# A Nanobody on the Strands and Loops of L-Ectoine Synthase

## The covered surface

The binder covers a patch of bacterial L-ectoine synthase where β-strands meet flexible loops. Oily and aromatic side chains lie beside arginines, acids and glycine-rich stretches. The binder is a nanobody, a single antibody domain that reaches its target mainly through three loops, CDR1 to CDR3. Structures and outcomes alike are computed, not measured: each effect on binding is a prediction, scored on a modelled interface. Residues are numbered sequentially along each chain as shown.

Target, L-ectoine synthase: MIVREVSEVEGTRSDASGDGWRSRRLLTRADGMGFTITDTTLRPGMEADLWYRNHLEACYCLEGEMQVEDLETGQVHRVGPGTLYALDRHDRHRVRVLAPTRLICVFAPALGGDETHDEHGGYPRAGP

Starting nanobody: QVQLVESGGGSVQPGGSLRLSCVVSGYEWEVHDNGWFRQVPGKGLEWVSGIDLGEMRVYYADSVKGRFTISQDNAKNTVYLQMNSLKPEDTAMYYCAANEKPVPHPHLISYWGKGTQVTVSS

Predicted structure:
Amino acid sequence: MIVREVSEVEGTRSDASGDGWRSRRLLTRADGMGFTITDTTLRPGMEADLWYRNHLEACYCLEGEMQVEDLETGQVHRVGPGTLYALDRHDRHRVRVLAPTRLICVFAPALGGDETHDEHGGYPRAGP
Amino acid sequence: QVQLVESGGGSVQPGGSLRLSCVVSGYEWEVHDNGWFRQVPGKGLEWVSGIDLGEMRVYYADSVKGRFTISQDNAKNTVYLQMNSLKPEDTAMYYCAANEKPVPHPHLISYWGKGTQVTVSS
Repeated sequence: MIVREVSEVEGTRSDASGDGWRSRRLLTRADGMGFTITDTTLRPGMEADLWYRNHLEACYCLEGEMQVEDLETGQVHRVGPGTLYALDRHDRHRVRVLAPTRLICVFAPALGGDETHDEHGGYPRAGP
Repeated sequence: QVQLVESGGGSVQPGGSLRLSCVVSGYEWEVHDNGWFRQVPGKGLEWVSGIDLGEMRVYYADSVKGRFTISQDNAKNTVYLQMNSLKPEDTAMYYCAANEKPVPHPHLISYWGKGTQVTVSS
């Protein structure tokens, strides 16, 4: 059984940030669950084009408001509290954040987290 | 086995330049993306720059746009980060990363080495 508070992740390699985003990895490949869960926060005005070619991603919105545009079809979806979106075809998409937003995101197969040494090919997919 | 060998760090005055190098081996070069992260003690990793070989695109954090340039030499399996107009806030341990996702997203899988220290002080 794994029990982990988000405060245990903060300030570590599982706590990463960039322009308008912060992601705290609560489960990583080293945990052996086969998937990753992140607690991700996004600031208003953040916009990015995203494409996860080797992972399926599903995101559940706890707070905030954002748009997700399917870059193949041009369809735009509004995402607010209680809304999930899933990139079940490795969809290229554009995110535009309208209010301070918090998501729980699931990735399968799992992402590498704090693997700072080459134990078992953390670069290749953790499992098909 | 993935290996990353970083070099080029050092001390420089504000406004100076450094060029970081990262020799990457142990994975397929054409299908992988490379990038740089940095870490100030007591903080998490901050994404700095990335390069996507598949789409021939480069990406930068807003804090470094116009000052830093990422490039890649496939013949040498080497990723470079040219850092110009360095500021004291650029002081950090810089890690080269290799991952499968080309975008500036917080939860990308990475390998990285021991890092190379960059210190910008007057």

In the starting model, binder L45 and W47, in the framework, lie along target D15 to S17. Binder D33, in CDR1, forms a salt bridge with target R53. CDR3 does most of the rest: E100 meets target N54, P106 rests on W21 and S23, L108 touches Y52, and H107 reaches S23, R25, T38, F107 and L111. This is the first parent sequence, and each mutant is compared with the current parent.

## CDR3 and its neighbours in CDR1 and CDR2

What happens when the parent sequence takes Y27W/H32S in CDR1, R57K in CDR2 and P106M in CDR3? The mutant is predicted to weaken binding, so the parent stays. Only P106 had a steady contact beforehand, against target W21 and S23. The model finds no dependable placement for the mutant, so its new contacts can't be read, and the four mutations can't be separated.

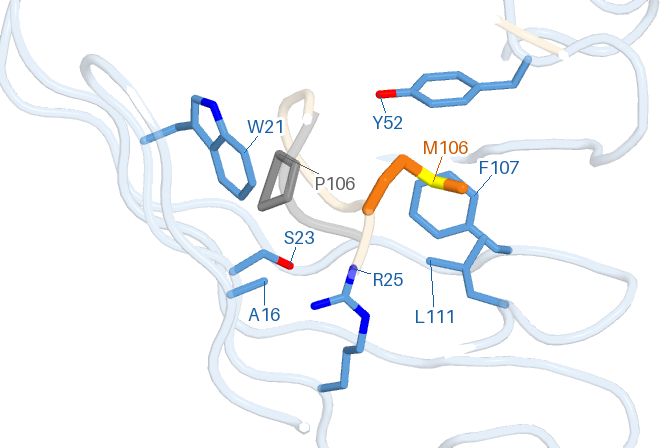
P106M in close-up, with the old side chain gray, the new one orange and the target's residues blue, among them W21, S23 and F107. Throughout, dashed lines are the polar contacts of just the one model drawn; a bond that most other predictions lack is treated as absent in the text.

How does the same parent respond to D52A in CDR2 with V103F in CDR3? This mutant, too, is predicted to weaken binding, and the parent is kept. D52 had no steady contact, while V103 only grazed target D49 and L50. Phenylalanine is much larger than valine and may be hard to fit there, but the mutant's pose is too uncertain to show it.

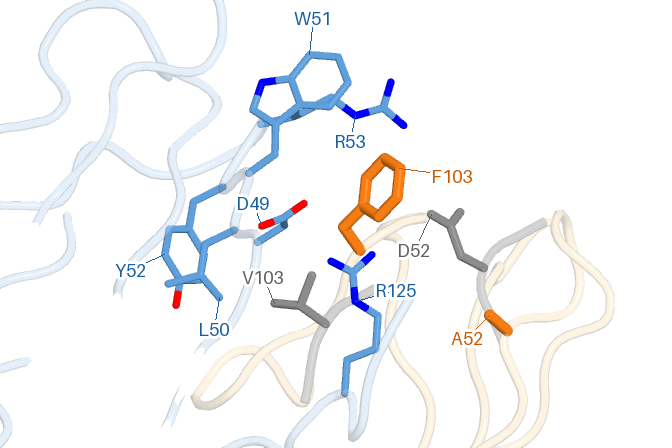
V103F and D52A in close-up, with target residues D49, L50, W51 and Y52 among those drawn.

What if V31I/D33F in CDR1 are joined by E100M/I109L in CDR3? The modelled interface deteriorates badly, and the parent stands. Two polar contacts were at stake: the salt bridge from D33 to target R53 and the hydrogen bond from E100 to target N54. Neither phenylalanine nor methionine carries a charge, which probably costs the arginine its partner. No reliable pose emerges to confirm this.

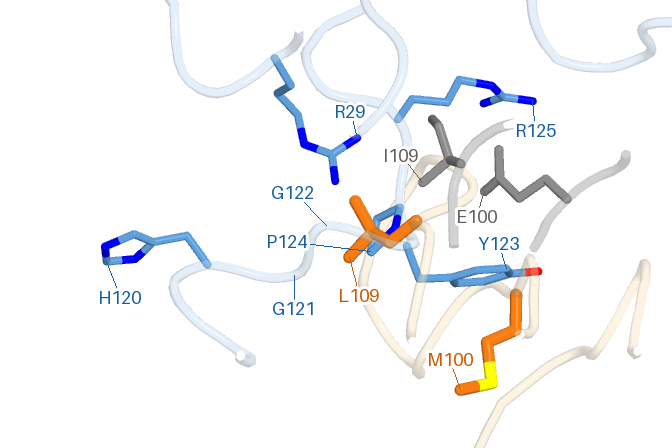
E100M and I109L, the variant laid onto the earlier design's pose, near target residues R29, G122, Y123 and R125.

Can the end of CDR3 be rebuilt with I109P/S110T/Y111W, alongside Y27R in CDR1? Predicted binding stays about level, and the parent is retained. The pose shifts. P109 gains a backbone hydrogen bond to target R25, and T110 now touches G112 and pairs backbone to backbone with G113. In exchange, W111 loses Y111's contacts with Y123, and P104 and L108 lose theirs with W21 and Y52. The gains and losses plausibly offset each other.

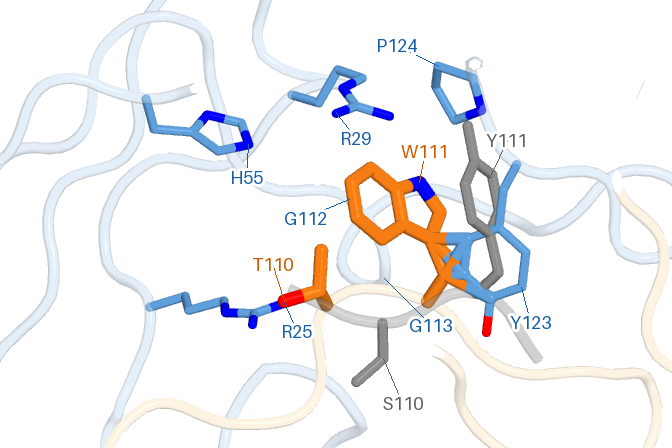
Y111W and S110T, the old binder laid onto the new pose, near target residues R29, G112, G113 and Y123.

## Around W21, R53 and Y52

Do two positions without steady target contacts matter, if E55Y changes CDR2 and A98V changes the base of CDR3? The mutant is predicted to weaken binding severely, so neither mutation is carried forward. The contacts don't explain the result: both residues were idle at the interface, and the mutant has no trustworthy pose.

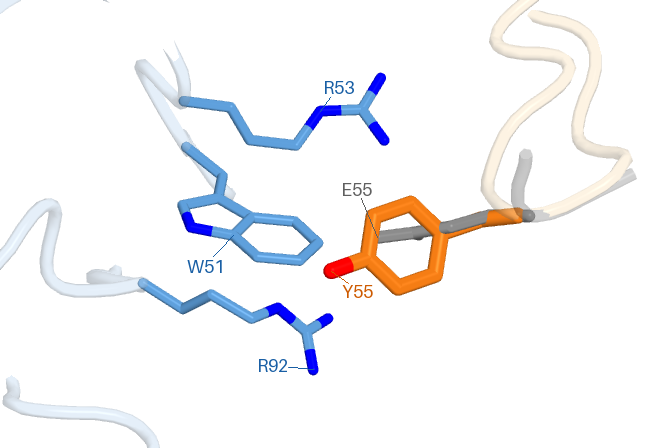
E55Y, the variant laid onto the earlier design's pose, near target residues W51, R53 and R92.

What do D33L in CDR1 and P106K in CDR3 do together? The modelled interface deteriorates sharply, and the parent remains. D33 had bridged to target R53, and P106 had rested on W21 and S23. Leucine can't offer the negative charge that suits an arginine, a likely part of the loss. P106K may contribute as well, and the model places neither new side chain with confidence.

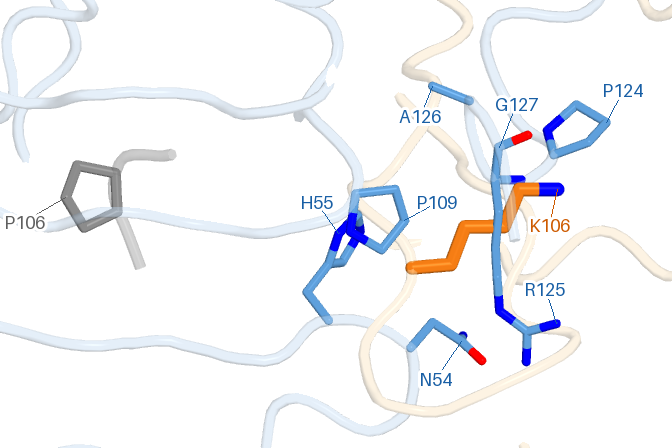
P106K, the variant laid onto the earlier design's pose, near target residues N54, H55, P124 and R125.

Would larger rings in CDR3 help, with P106F/L108Y added to E100N and Y27N? This combination is predicted to weaken binding by a wide margin, and the parent is unchanged. Before it, P106 lay on W21 and S23, L108 on Y52, and E100 bonded to N54. The two added rings may simply be too bulky for this stretch, though the binding mode is unresolved and the other mutations could share the blame.

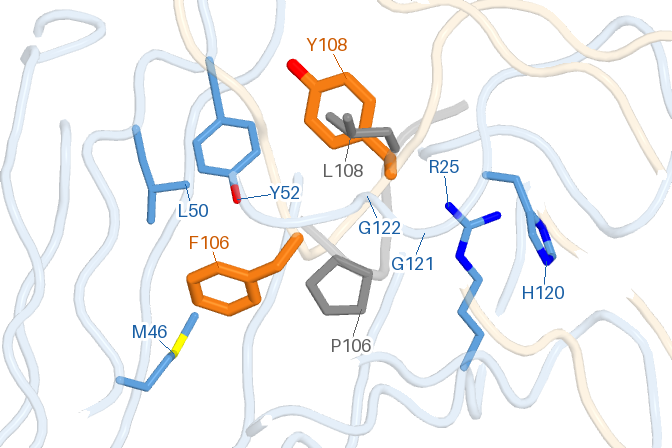
P106F and L108Y in close-up, with target residues M46, L50, Y52 and G122 among those drawn.

How does the parent take Y27F in CDR1 with P102A/P106D/Y111K in CDR3? The modelled interface is much the poorer for it, and the parent holds. Y111 had bonded through its side chain to the backbone of target Y123 and packed against that residue. Lysine removes the aromatic ring, a possible cause. Without a settled pose, the four changes can't be told apart.

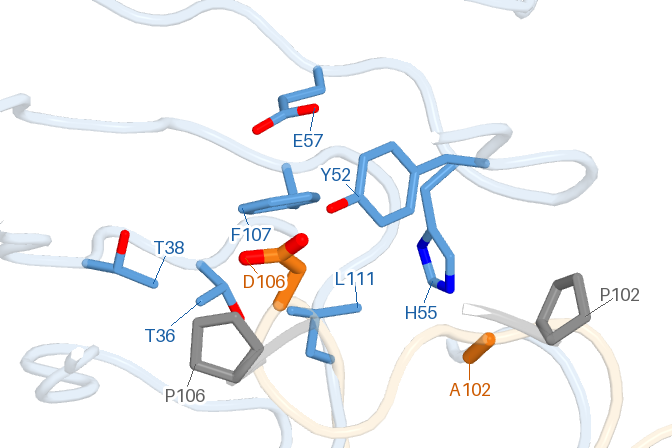
P106D and P102A, the variant laid onto the earlier design's pose, near target residues T38, Y52, F107 and L111.

## The CDR3 tip against W51 and Y52

What follows when K101D/P102Y/H107I/L108H rewrite four CDR3 positions at once? The modelled interface improves, and all four mutations enter the new parent sequence. K101 had only grazed W51; D101 packs on target Y52 and bonds through its side chain to the backbone of R53 and N54. Y102 pairs with W51 through backbone and also packs on it. I107 moves onto W21 and M46, while H108 takes over contacts with T38, F107 and L111 and keeps Y52. The salt bridge from D33 to R53 disappears as the pose shifts. An acid in place of a lysine near R53 is a plausible benefit, but the four changes arrive together.

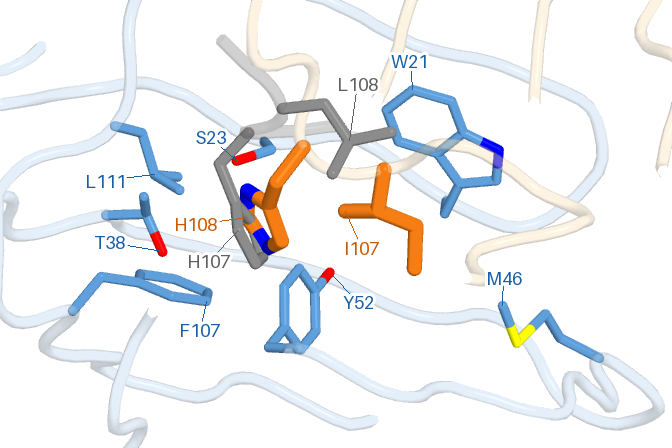
L108H and H107I in close-up, with target residues W21, T38, M46, Y52 and F107 among those drawn.

Can this new parent accept Y102E/P104V/P106K/H108R, all in CDR3? The mutant is predicted to weaken binding drastically, and the parent is kept. Y102 had packed on target W51, P104 on D49, and H108 on T38, Y52, F107 and L111. Glutamate gives W51 no aromatic partner, which may account for some of the loss. The model offers no firm arrangement for the mutant.

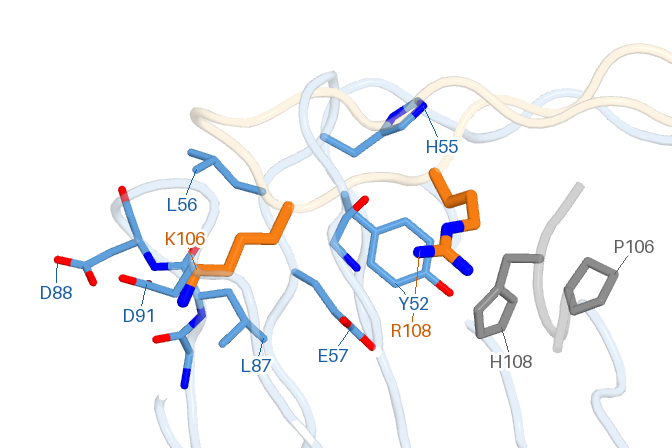
H108R and P106K, the variant laid onto the earlier design's pose, near target residues W51, Y52, H55 and D88.

Does P106D with I107V, side by side in CDR3, alter the balance? Predicted binding barely moves, and the parent stays in place. P106 had only brushed W21; D106 now hydrogen-bonds to target Y52. V107 keeps contact with W21, trades M46 for S23, and gains a backbone bond to R25. Valine is still an oily side chain, which probably helps it stand in for isoleucine beside W21.

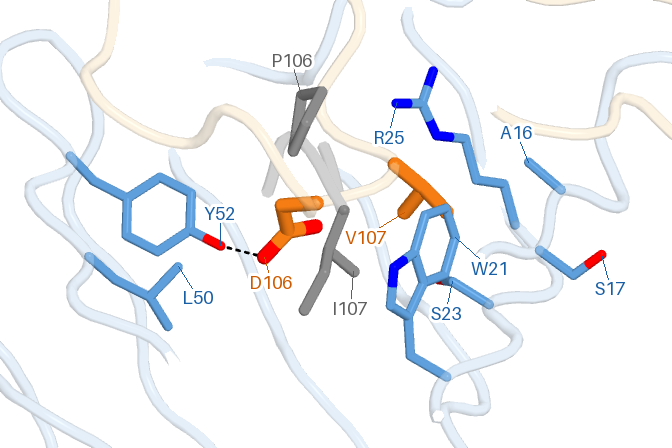
I107V and P106D in close-up, with target residues W21, S23, R25 and Y52 among those drawn.

What do N34A in CDR1, G54K in CDR2 and P104I/S110E in CDR3 add up to? The predicted strength is essentially unchanged, so none is carried forward. A34 and K54 find no steady contact, and I104 packs on target D49 just as P104 did. E110 gains a hydrogen bond to N54, where S110 had only grazed H55, G112 and Y123. The contacts don't show why that gain brings no improvement.

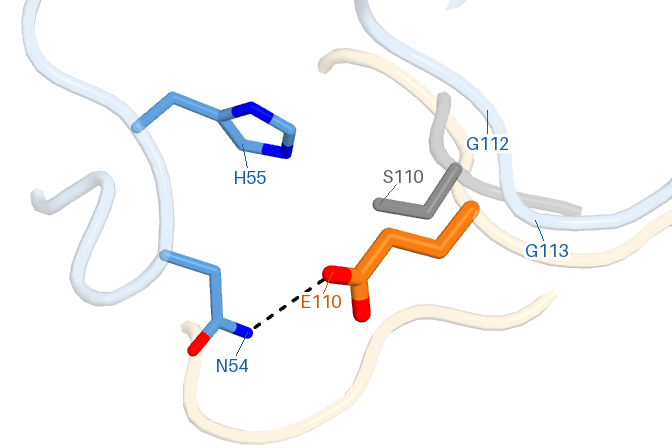
S110E in close-up, with target residues N54, H55, G112 and G113.

## From D49 and A48 to R53

How does the parent fare if P104I/S110E return with H105P in CDR3 and R57K in CDR2? The mutant is predicted to strengthen binding, and its four mutations join the parent sequence. I104 now pairs with target D49 through backbone. H105 had packed on A48 alone; P105 reaches W21, M46 and A48. E110 bonds to H55, packs on it, and pairs with the backbone of G112. D101 also gains a salt bridge with R53, while K57 touches nothing steadily. A nonpolar proline suits the oily W21 and M46, one likely reason, though no single mutation can claim the gain.

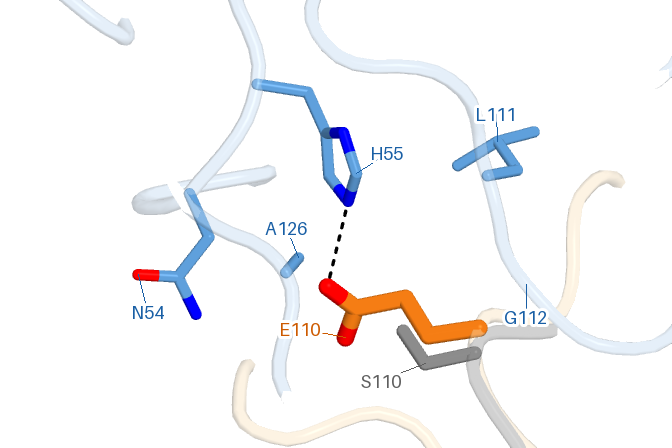
S110E in close-up, with target residues N54, H55, L111 and G112 among those drawn.

What do H32Y in CDR1 and G54K in CDR2 bring? The modelled interface improves again, and both mutations are carried forward. H32 had no steady contact; Y32 hydrogen-bonds to target R53 and packs on it. K54 comes close to R92, a pairing of like charges that should not help by itself. Tyrosine's ring and polar hydroxyl give it two ways to meet an arginine, so Y32 is the likelier contributor, although the pair was not tested apart.

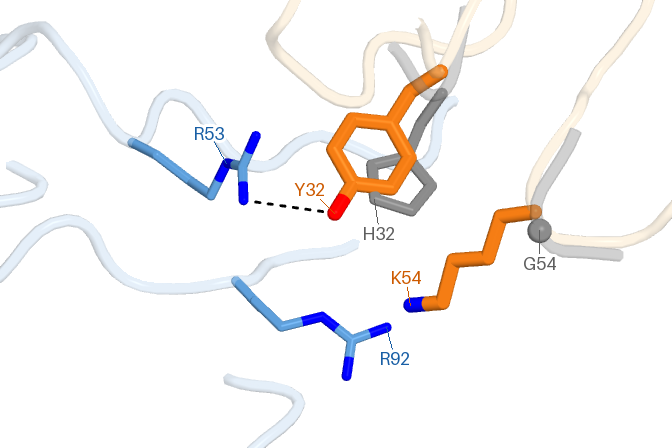
H32Y and G54K in close-up, with target residues R53 and R92.

## CDR1 and the far end of CDR3

Will the parent tolerate Y32V in CDR1 with E100D/I104Y/I109Y in CDR3? The mutant is predicted to weaken binding heavily, and the parent stands. V32 loses both contacts with target R53, a plausible cost because valine has no polar group. Y109 gives up I109's backbone bond to R25. D100 actually gains a hydrogen bond to N54 and a salt bridge with R125, and Y104 keeps its backbone pairing with D49, so added polar contacts don't guarantee a better prediction.

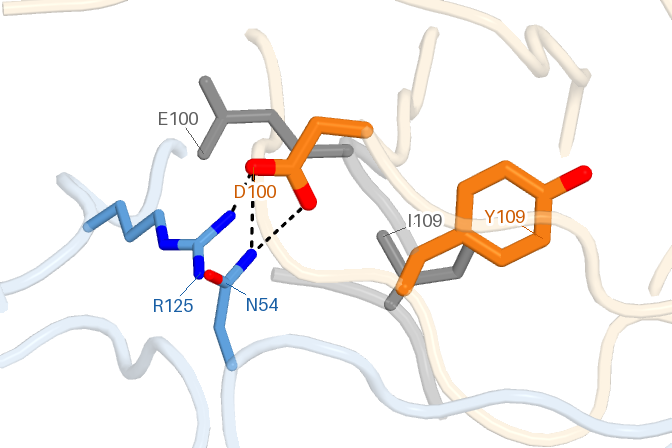
E100D and I109Y in close-up, with target residues N54 and R125.

What changes with W29I in CDR1 and D101N/I107L/E110A in CDR3? The modelled interface deteriorates greatly, and nothing is carried forward. N101 only skims W51, Y52 and R53, where D101 had bonded to R53 and N54. L107 leaves W21 and M46, and A110 loses the contacts with H55 while keeping its backbone pairing with G113. Removing two acidic side chains that held polar contacts probably hurts, but the whole pose also shifts.

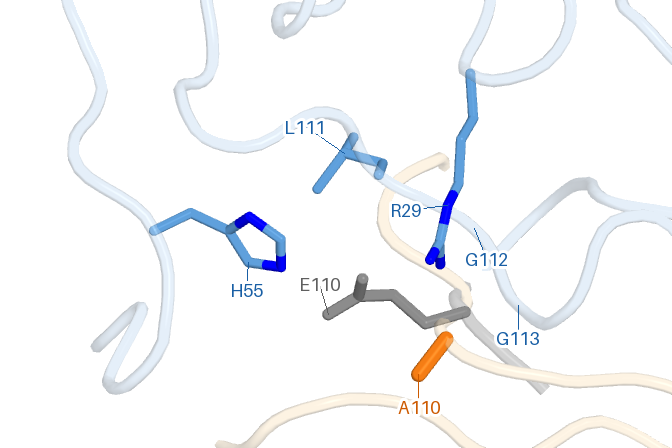
E110A in close-up, with target residues R29, H55, L111, G112 and G113.

And if Y32R in CDR1 meets Y102S/I109V/Y111A in CDR3? The mutant is predicted to weaken binding, leaving the parent as it was. R32 sits near target R53, where two positive charges should repel, a likely penalty. S102 and V109 keep their backbone bonds to W51 and R25, and A111 even packs on Y123, so those contacts don't account for the loss.

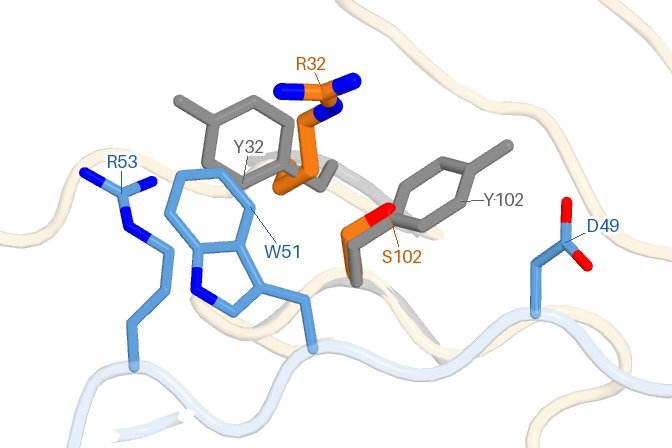
Y102S and Y32R in close-up, with target residues D49, W51 and R53.

## The whole interface

The best design is therefore the parent that gained H32Y/G54K, on top of the two earlier sets of CDR3-centred mutations. Its modelled interface is confident, and its predicted binding is far stronger than the starting sequence's.

Final nanobody: QVQLVESGGGSVQPGGSLRLSCVVSGYEWEVYDNGWFRQVPGKGLEWVSGIDLKEMKVYYADSVKGRFTISQDNAKNTVYLQMNSLKPEDTAMYYCAANEDYVIPPIHIEYWGKGTQVTVSS

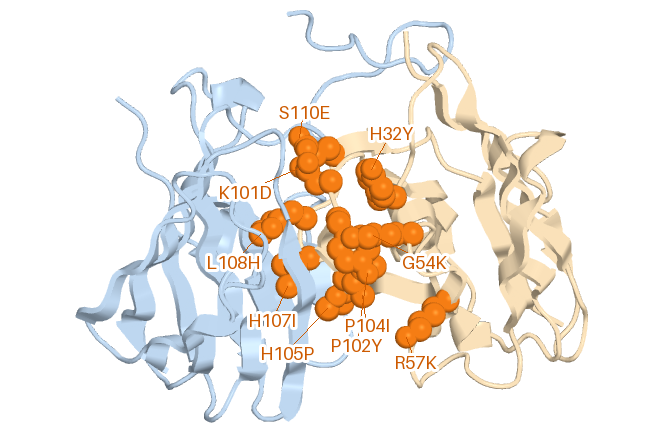
The whole final complex, target pale blue and binder pale orange, with the side chains that differ from the start as orange spheres.

## What this surface wants from a binder

The predictions favor a CDR3 that pairs with the target's strands and loops through its backbone while its side chains match the local chemistry. Near R53, they favor tyrosine at 32 and aspartate at 101. Serine, valine and arginine at 32 all sit in weaker mutants, as does asparagine at 101.

Beside W21 and M46, small or medium nonpolar side chains look best: proline at 105 and isoleucine at 107, with valine at 107 roughly equal in one pairing. At 108, histidine is favored, while tyrosine and arginine occur only in poor combinations. Tyrosine at 102 does better in company than alanine, glutamate or serine. Isoleucine at 104 is neutral in one set and part of a gain in another; valine and tyrosine there accompany large losses. Glutamate at 110 follows the same neutral-then-better pattern, and its replacement by alanine belongs to a large loss.

Some cautions are firmer than others. Lysine at 106 appears twice, each time with a large predicted loss, whereas aspartate there is harmful in one background and neutral in another. Positive charge beside R53 is best avoided. Lysine at 54 is tolerated, but its closeness to R92 gives no reason to credit it. Because every mutant combines several mutations, these preferences are leads for single-mutation tests, not settled rules.